# Substitutions in a nanobody against an MmcQ/YjbR family DNA-binding protein

Target sequence: MTNQRESILRYAAENFGTTPEYLWKSTPDAAVLRHRENDKWYGLLTNIPAEKLGLPSGRTVHILNVKCSPLETGSLLQKAGIFPAYHMNKTHWVTVLLDGTMPEPELFWLLEESYSLSNGNQFS

Starting nanobody (VHH) sequence: QLQLVESGGGLVQAGGSMRLSCAASGSIDGHAMGWHRQAPGKQRELVAAIYGDADFSDDSVKGRFTISRDNTKNTVYLQMNSLKVEDTAVYYCARGLLGKNAKIYWGQGTQVTVSS

In silico complex, binder last:
């Protein structure tokens, strides 16, 4: 399966000019995606125990946290591979499982919307 | 400034087909493109997206809607088959970001009404 984490990093670099930031020595794989103009986070790539998402324990899963409109969060949470935000405000963020379930065009669009929301068009 | 103009909407009977077009005033090559819809009283939702050779259609339109693009005409299409009354909505075309300060560009929308 294609490494969706790497696809997201490449997309962010090519389309938004993002250089990922690794802010914590204890979680060296946690990559912060920051909007360059205002330093707001629009994404967080990290690895967590599967049970933190309510999945069967015993493995680590790759995730992407993205911003979403509070008016859209409910609809997003009904999609396979989307979970209530882990480590983020659940009103403004969702967690996306990066296990190949979600097609890349959908992942890229979610990232686009998160980036756009960080660009001064905050939550309505 | 980039402009996106949707066309092809209108009234159609349930079970029918319709093709929406989105003409861009500039290049769409290399951009993520999407179709969204918003029904009365509902949130706007992504219906289909395309980037490069890869495309996606939401589960709510599974097997019925297909997005495509023609980069030489700077045009994106949404083919809608087996239409249902619940597909009634305003459909918006959108182009994703390019560059440091880019934003999503949205069209004005085209109404699709599916009658029983």

The site on the target, an MmcQ/YjbR family DNA-binding protein, was mostly helical. One helix supplied P105, E106, F108, W109, E112 and Y115, and a second supplied Y11, N15 and F16. The nanobody met this surface with all three CDR loops and part of its framework, and also reached target L71, K79 and P103. Numbering is sequential along each chain and follows no antibody scheme.

Every structure and effect described here was computed by a predictive model, and none was measured. Each variant carried one substitution and was compared with the parent sequence, meaning the best design up to that point.

## L to S at position 97

Changing L to S at position 97, in CDR3, gave a variant predicted to bind much more tightly. The leucine had rested against target F16, E112 and Y115, with a backbone hydrogen bond to E112. Serine gave up Y115 but kept the F16 contact and the backbone bond, and its hydroxyl also bonded to E112. Elsewhere, binder A32, A102 and W106 gained contacts with target Y11, F16 and F123, respectively. A small hydrogen-bond donor probably suited the carboxylate better than a bulky hydrocarbon did. S97 was carried forward.

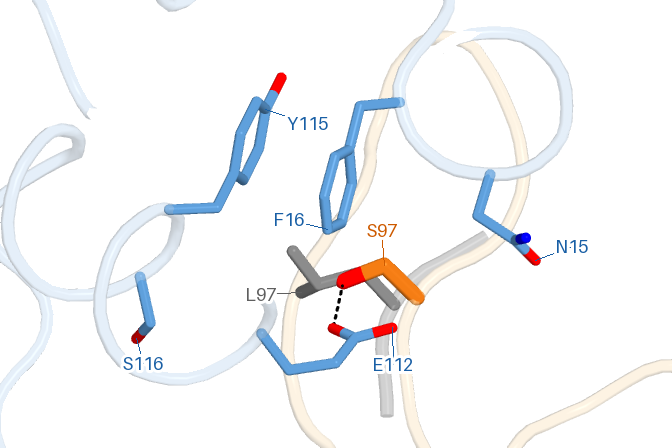
L to S at position 97, with the old side chain in gray, the new one in orange and target N15, F16, E112, Y115 and S116 in blue. Throughout, dashed lines are the polar contacts of just the one model drawn; the text counts only contacts that most of the models share.

## A to S at position 49

The substitution of A to S at position 49, in CDR2, was computed to be strongly unfavorable. Alanine had sat against target P105, whereas serine formed a hydrogen bond to that residue's backbone. CDR3 contacts also rearranged, and binder W106 left target F123. The new bond may not have repaid the cost of placing a hydroxyl in nonpolar surroundings.

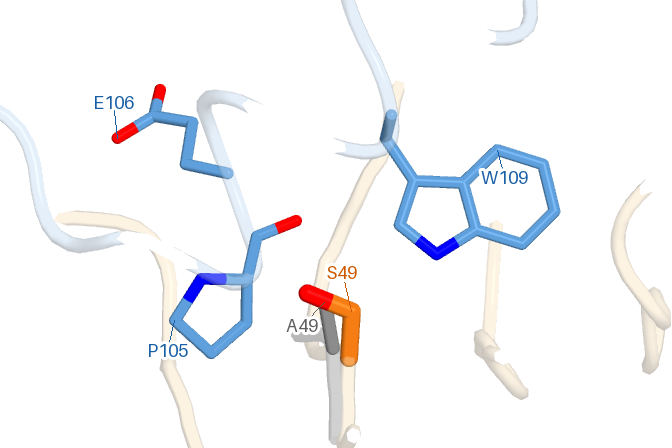
A to S at position 49, shown with target P105, E106 and W109.

## A to L at position 102

With A to L at position 102, in CDR3, the modelled interaction got weaker. Alanine had touched both F16 and Y115 of the target. Leucine kept Y115 and gained a backbone hydrogen bond to target N119, but lost F16, which suggested that the longer side chain fitted less well against the two rings.

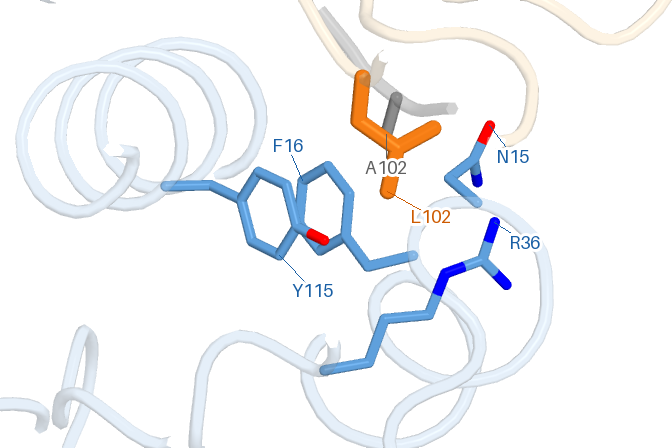
A to L at position 102, beside target N15, F16, R36 and Y115.

## Y to F at position 51

The variant with Y to F at position 51, in CDR2, was expected to be a weaker binder. The ring stayed against target Y11 and F108 and also reached P105, while binder A102 lost its contact with target F16. No hydrogen bond to the target had been seen for the tyrosine hydroxyl, so the local contacts did not explain the decline.

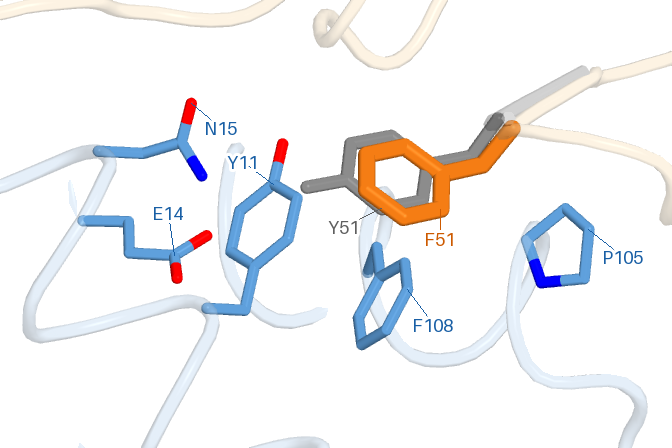
Y to F at position 51, among target Y11, E14, N15, P105 and F108.

## G to H at position 96

Changing G to H at position 96, in CDR3, was expected to reduce affinity sharply. Glycine had only grazed target W109 and E112. Histidine pressed against both, reached E113 and hydrogen-bonded to E112, but the nanobody shifted on the target. Binder A32 and Y51 lost target Y11, and binder A49 lost target P105, although framework Q43 gained hydrogen bonds. The ring apparently found room only by displacing other parts of the interface.

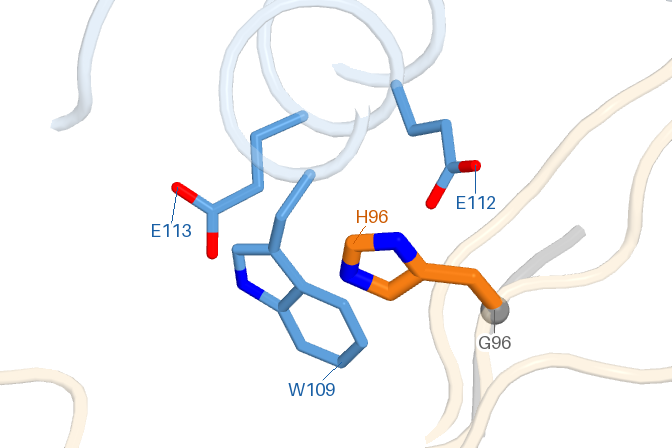
G to H at position 96, with the old binder laid onto the new pose beside target W109, E112 and E113.

## G to I at position 96

The variant carrying G to I at position 96 was predicted to bind far more weakly. It could not be placed reliably on the target, so its contacts could not be read. A branched side chain plausibly crowded target W109 and E112, which glycine had approached without difficulty.

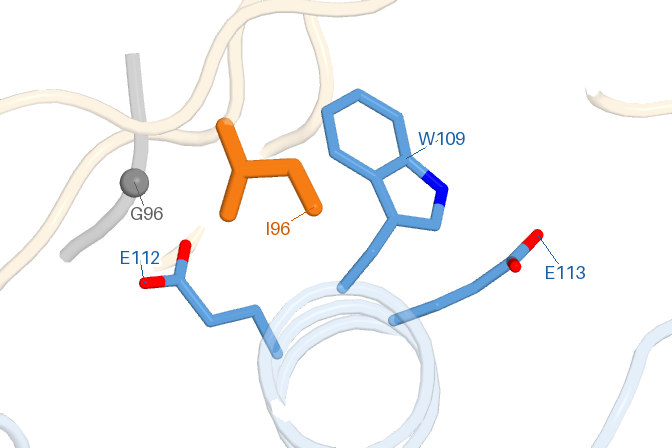
G to I at position 96, shown with target W109, E112 and E113.

## K to G at position 100

The substitution of K to G at position 100, in CDR3, was computed to be unfavorable. Lysine had lain along target R36, whereas glycine made only marginal contact with R36 and N15. Binder A102 and W106 also parted from target F16 and F123. Lost side-chain contact or a more flexible loop could have contributed.

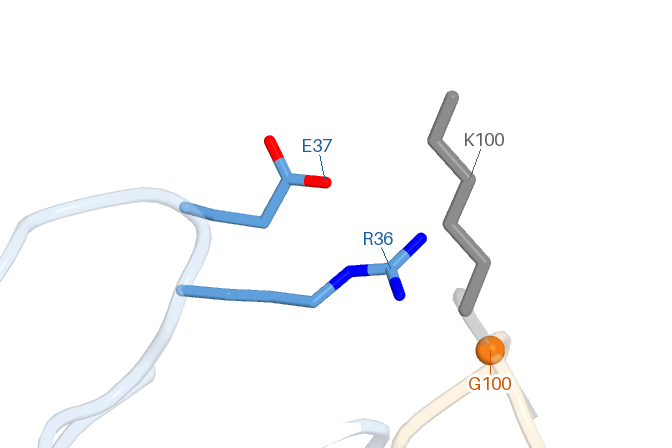
K to G at position 100, next to target R36 and E37.

## A to F at position 94

The modelled interaction became much weaker with A to F at position 94, at the start of CDR3. The alanine methyl group had rested on target W109, and the variant yielded no dependable binding arrangement. The likely reason was a lack of space for a phenyl ring so close to the tryptophan.

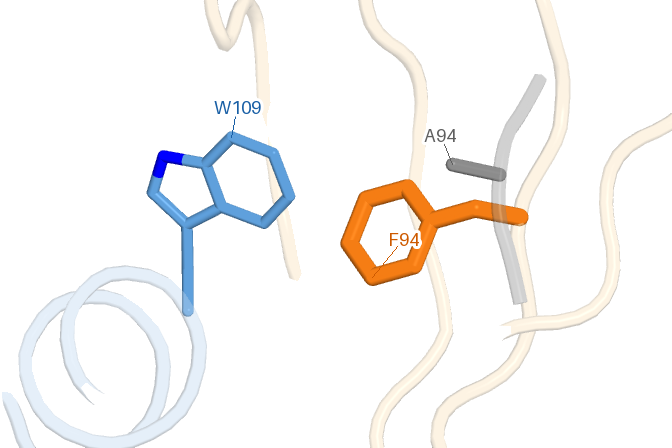
A to F at position 94, beside target W109.

## K to Y at position 100

A change of K to Y at position 100 was expected to reduce affinity. Tyrosine preserved the lysine's contact with target R36 and added a hydrogen bond to it. As with glycine, however, binder A102 and W106 lost target F16 and F123. Lysine may have supported a better loop conformation, since the contacts with R36 did not account for the preference.

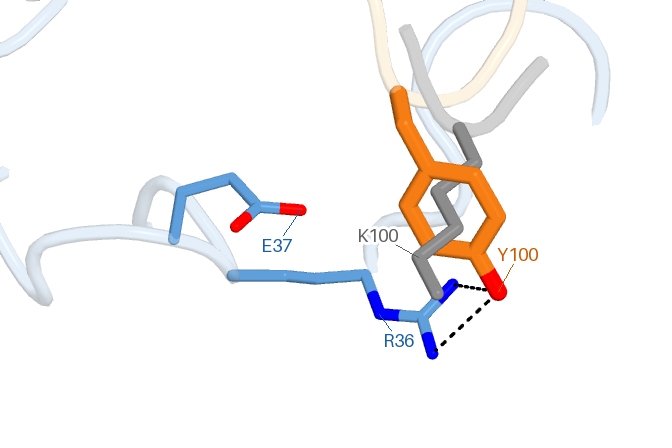
K to Y at position 100, shown with target R36 and E37.

## A to P at position 102

The variant with A to P at position 102 was predicted to bind about as tightly as the parent sequence and was not carried forward. Proline, like alanine and unlike leucine, touched both F16 and Y115 of the target, consistent with a preference for a compact residue. Binder W106 lost target F123 at no evident cost.

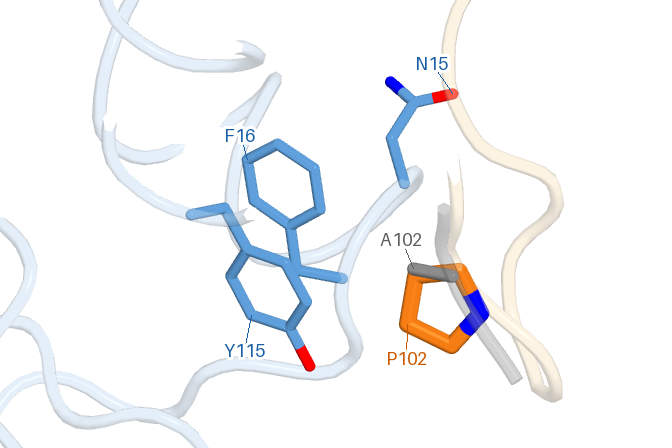
A to P at position 102, beside target N15, F16 and Y115.

## G to R at position 96

Substituting G to R at position 96 was computed to be highly unfavorable. No trustworthy model of the complex emerged. Arginine could in principle have paired with target E112, which lay beside the glycine, but its bulk probably outweighed any attraction between the charges.

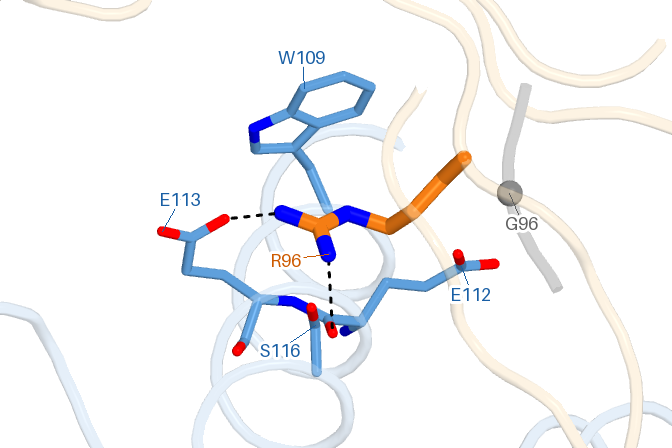
G to R at position 96, with target W109, E112, E113 and S116.

## A to Y at position 32

Changing A to Y at position 32, in CDR1, left the modelled interaction about as strong as before. Alanine had touched only target Y11, and tyrosine extended to P105, F108 and W109 as well. Binder W106 also gained target W109, but binder A49, A94 and A102 lost target P105, W109 and F16, respectively. The gains and losses appeared to cancel, and the parent sequence was kept.

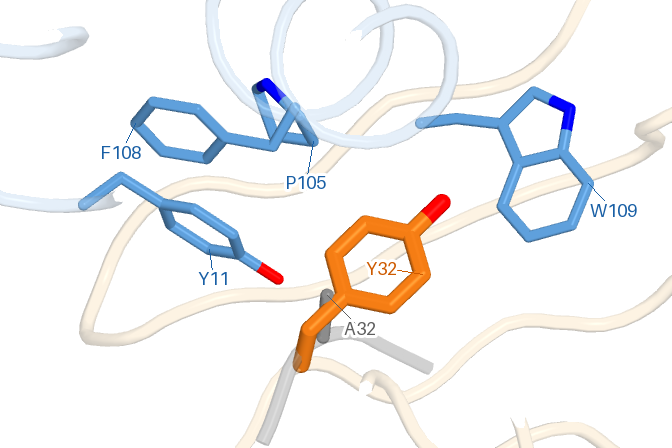
A to Y at position 32, among target Y11, P105, F108 and W109.

## G to W at position 96

The variant with G to W at position 96 was expected to be a far weaker binder. Its placement was too uncertain for contacts to be assigned. Together with histidine, isoleucine and arginine, tryptophan pointed to a shortage of room between this part of CDR3 and target W109 and E112.

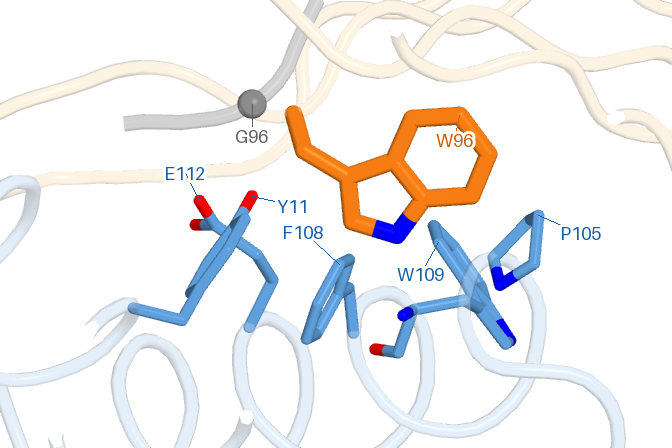
G to W at position 96, shown with target Y11, P105, F108, W109 and E112.

## A to L at position 32

The substitution of A to L at position 32 was expected to enhance affinity. Leucine kept the alanine's contact with target Y11 and added P105, F108, W109 and E112, bridging the two helices. Unlike tyrosine, it cost no contacts elsewhere. A flexible aliphatic side chain seemed to fill this largely hydrophobic space without disturbing its neighbors. L32 joined S97 in the parent sequence.

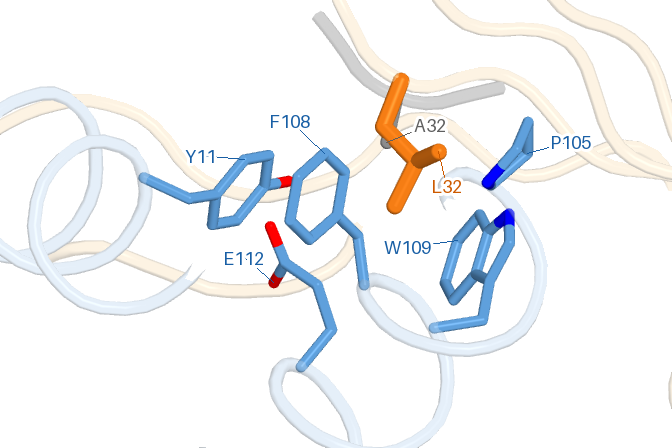
A to L at position 32, among target Y11, P105, F108, W109 and E112.

## F to N at position 56

A change of F to N at position 56, in CDR2, was computed to be roughly neutral. Phenylalanine had leaned on target P103 and E106. Asparagine stayed against P103 and formed a hydrogen bond to E106, which may have compensated for the missing ring. The parent sequence retained F56.

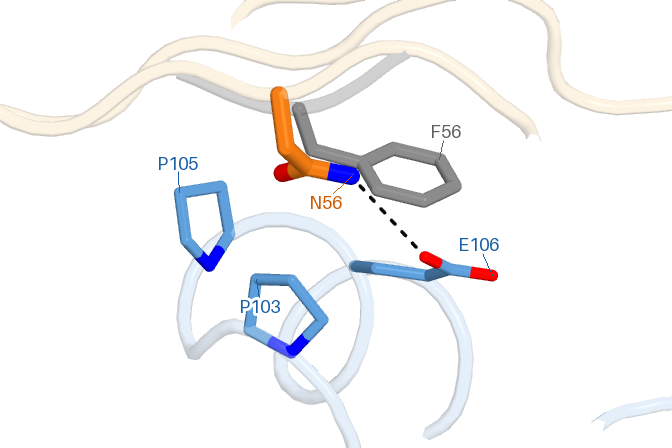
F to N at position 56, beside target P103, P105 and E106.

## S to T at position 97

Predicted affinity was essentially unchanged by S to T at position 97. Threonine preserved the contact with target F16 and the backbone and side-chain hydrogen bonds to E112, and it also reached Y115. The similar result supported the inference that the hydroxyl was the useful feature here. S97 remained in place.

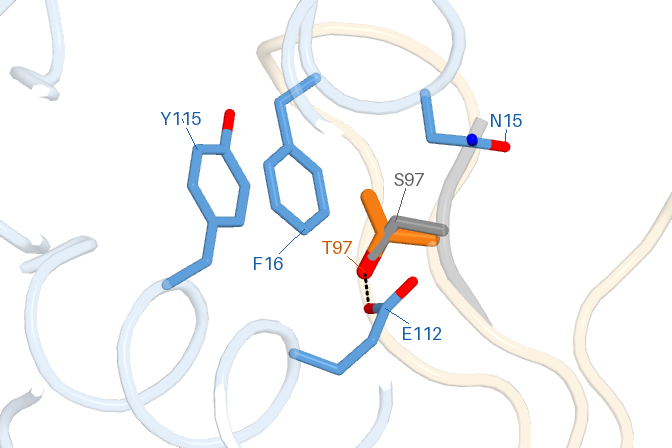
S to T at position 97, with target N15, F16, E112 and Y115.

## L to R at position 98

The variant with L to R at position 98, in CDR3, was predicted to bind more tightly. Leucine had made only glancing contact with target E14 and N15, whereas arginine formed a hydrogen bond to N15. A long polar side chain probably suited this polar patch better. The negative charge of target E14 may also have helped, although no salt bridge was seen. R98 was carried forward.

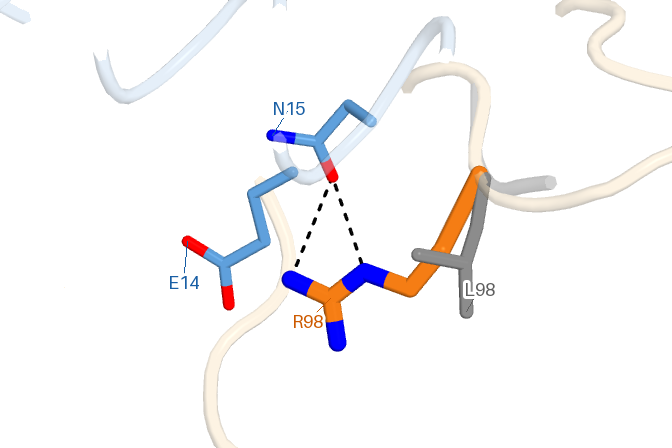
L to R at position 98, next to target E14 and N15.

## D to T at position 55

Changing D to T at position 55, in CDR2, was expected to have little effect on affinity. Aspartate had scarcely reached target P105, and threonine only brushed P103 and P105. Neither side chain appeared to contribute much to the interface, and the substitution was not adopted.

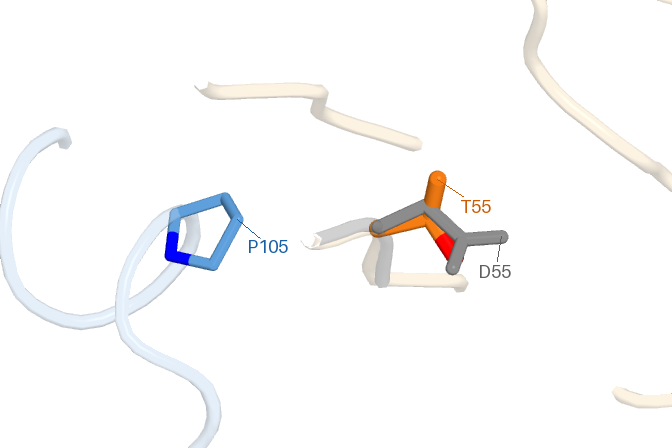
D to T at position 55, shown with target P105.

## G to E at position 96

With G to E at position 96, the modelled interaction got much weaker. Where glycine had lightly touched target Y11, W109 and E112, glutamate lay against E112 and brought two negative charges together. Binder L32 lost target Y11 and E112, and binder S97 lost target F16, although binder F56 gained target P105. Repulsion probably added to the crowding inferred for the other substitutions at this position, and G96 was retained.

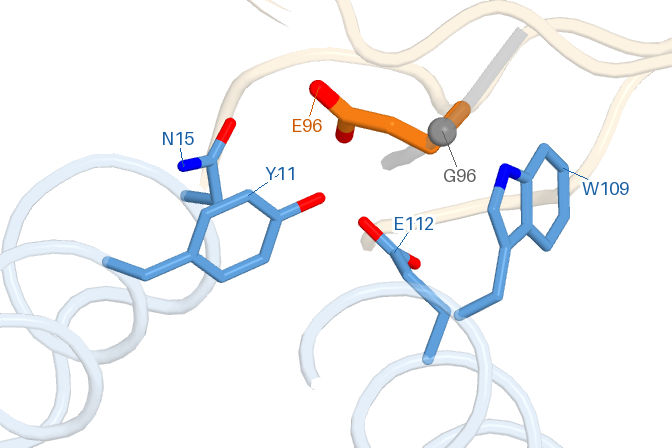
G to E at position 96, beside target Y11, N15, W109 and E112.

## The final design

Best sequence overall: QLQLVESGGGLVQAGGSMRLSCAASGSIDGHLMGWHRQAPGKQRELVAAIYGDADFSDDSVKGRFTISRDNTKNTVYLQMNSLKVEDTAVYYCARGSRGKNAKIYWGQGTQVTVSS

This design combined A to L at position 32, L to S at position 97 and L to R at position 98. It was predicted to bind much more tightly than the starting nanobody, and its interface was modelled with confidence. Target W109 lay at the center, surrounded by binder L32, H36, L46, A94 and I104 and hydrogen-bonded to the backbone of binder M33. Toward the edges, binder D58 formed a salt bridge with target K79, while also lying near the like-charged E106, and the backbones of binder G99 and target N15 shared a hydrogen bond.

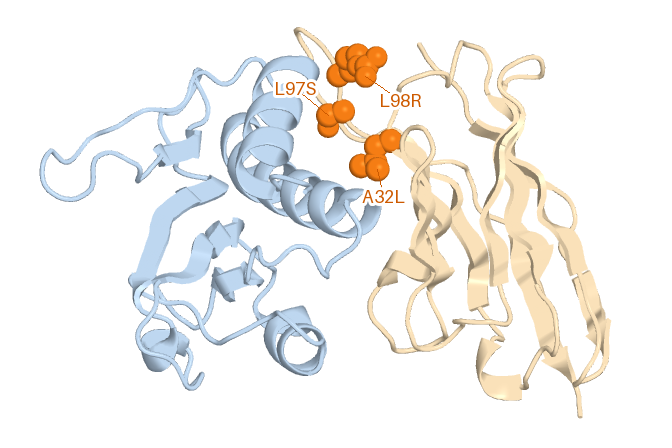
The whole final complex, with the target in pale blue, the binder in pale orange and the substituted side chains L32, S97 and R98 as orange spheres.

## What the predictions favored against this target

The predictions favored a close hydrophobic fit around target Y11, P105, F108 and W109. At binder position 32, a medium-sized aliphatic side chain served best, while tyrosine offered no net gain over alanine. Nearby, alanine was preferred to serine at position 49 and to phenylalanine at position 94, and tyrosine was preferred to phenylalanine at position 51.

Around that core, they favored specific polar partners in CDR3: a small hydroxyl-bearing residue, serine or threonine, at position 97 for target E112, and arginine at position 98 for target N15. Lysine was the best residue tried at position 100, and position 102 accepted a compact alanine or proline. Positions 55 and 56 each tolerated the one alternative tested.

The main thing to avoid was added bulk where CDR3 passed close to target W109 and E112. Every replacement for binder G96, whether aliphatic, aromatic or charged, was computed to be strongly unfavorable, although the smallest side chains were not tried. Extra hydrogen bonds did not by themselves ensure tighter predicted binding, as variants at positions 49, 96, 100 and 102 showed. New contacts were favored only where the rest of the interface stayed largely intact.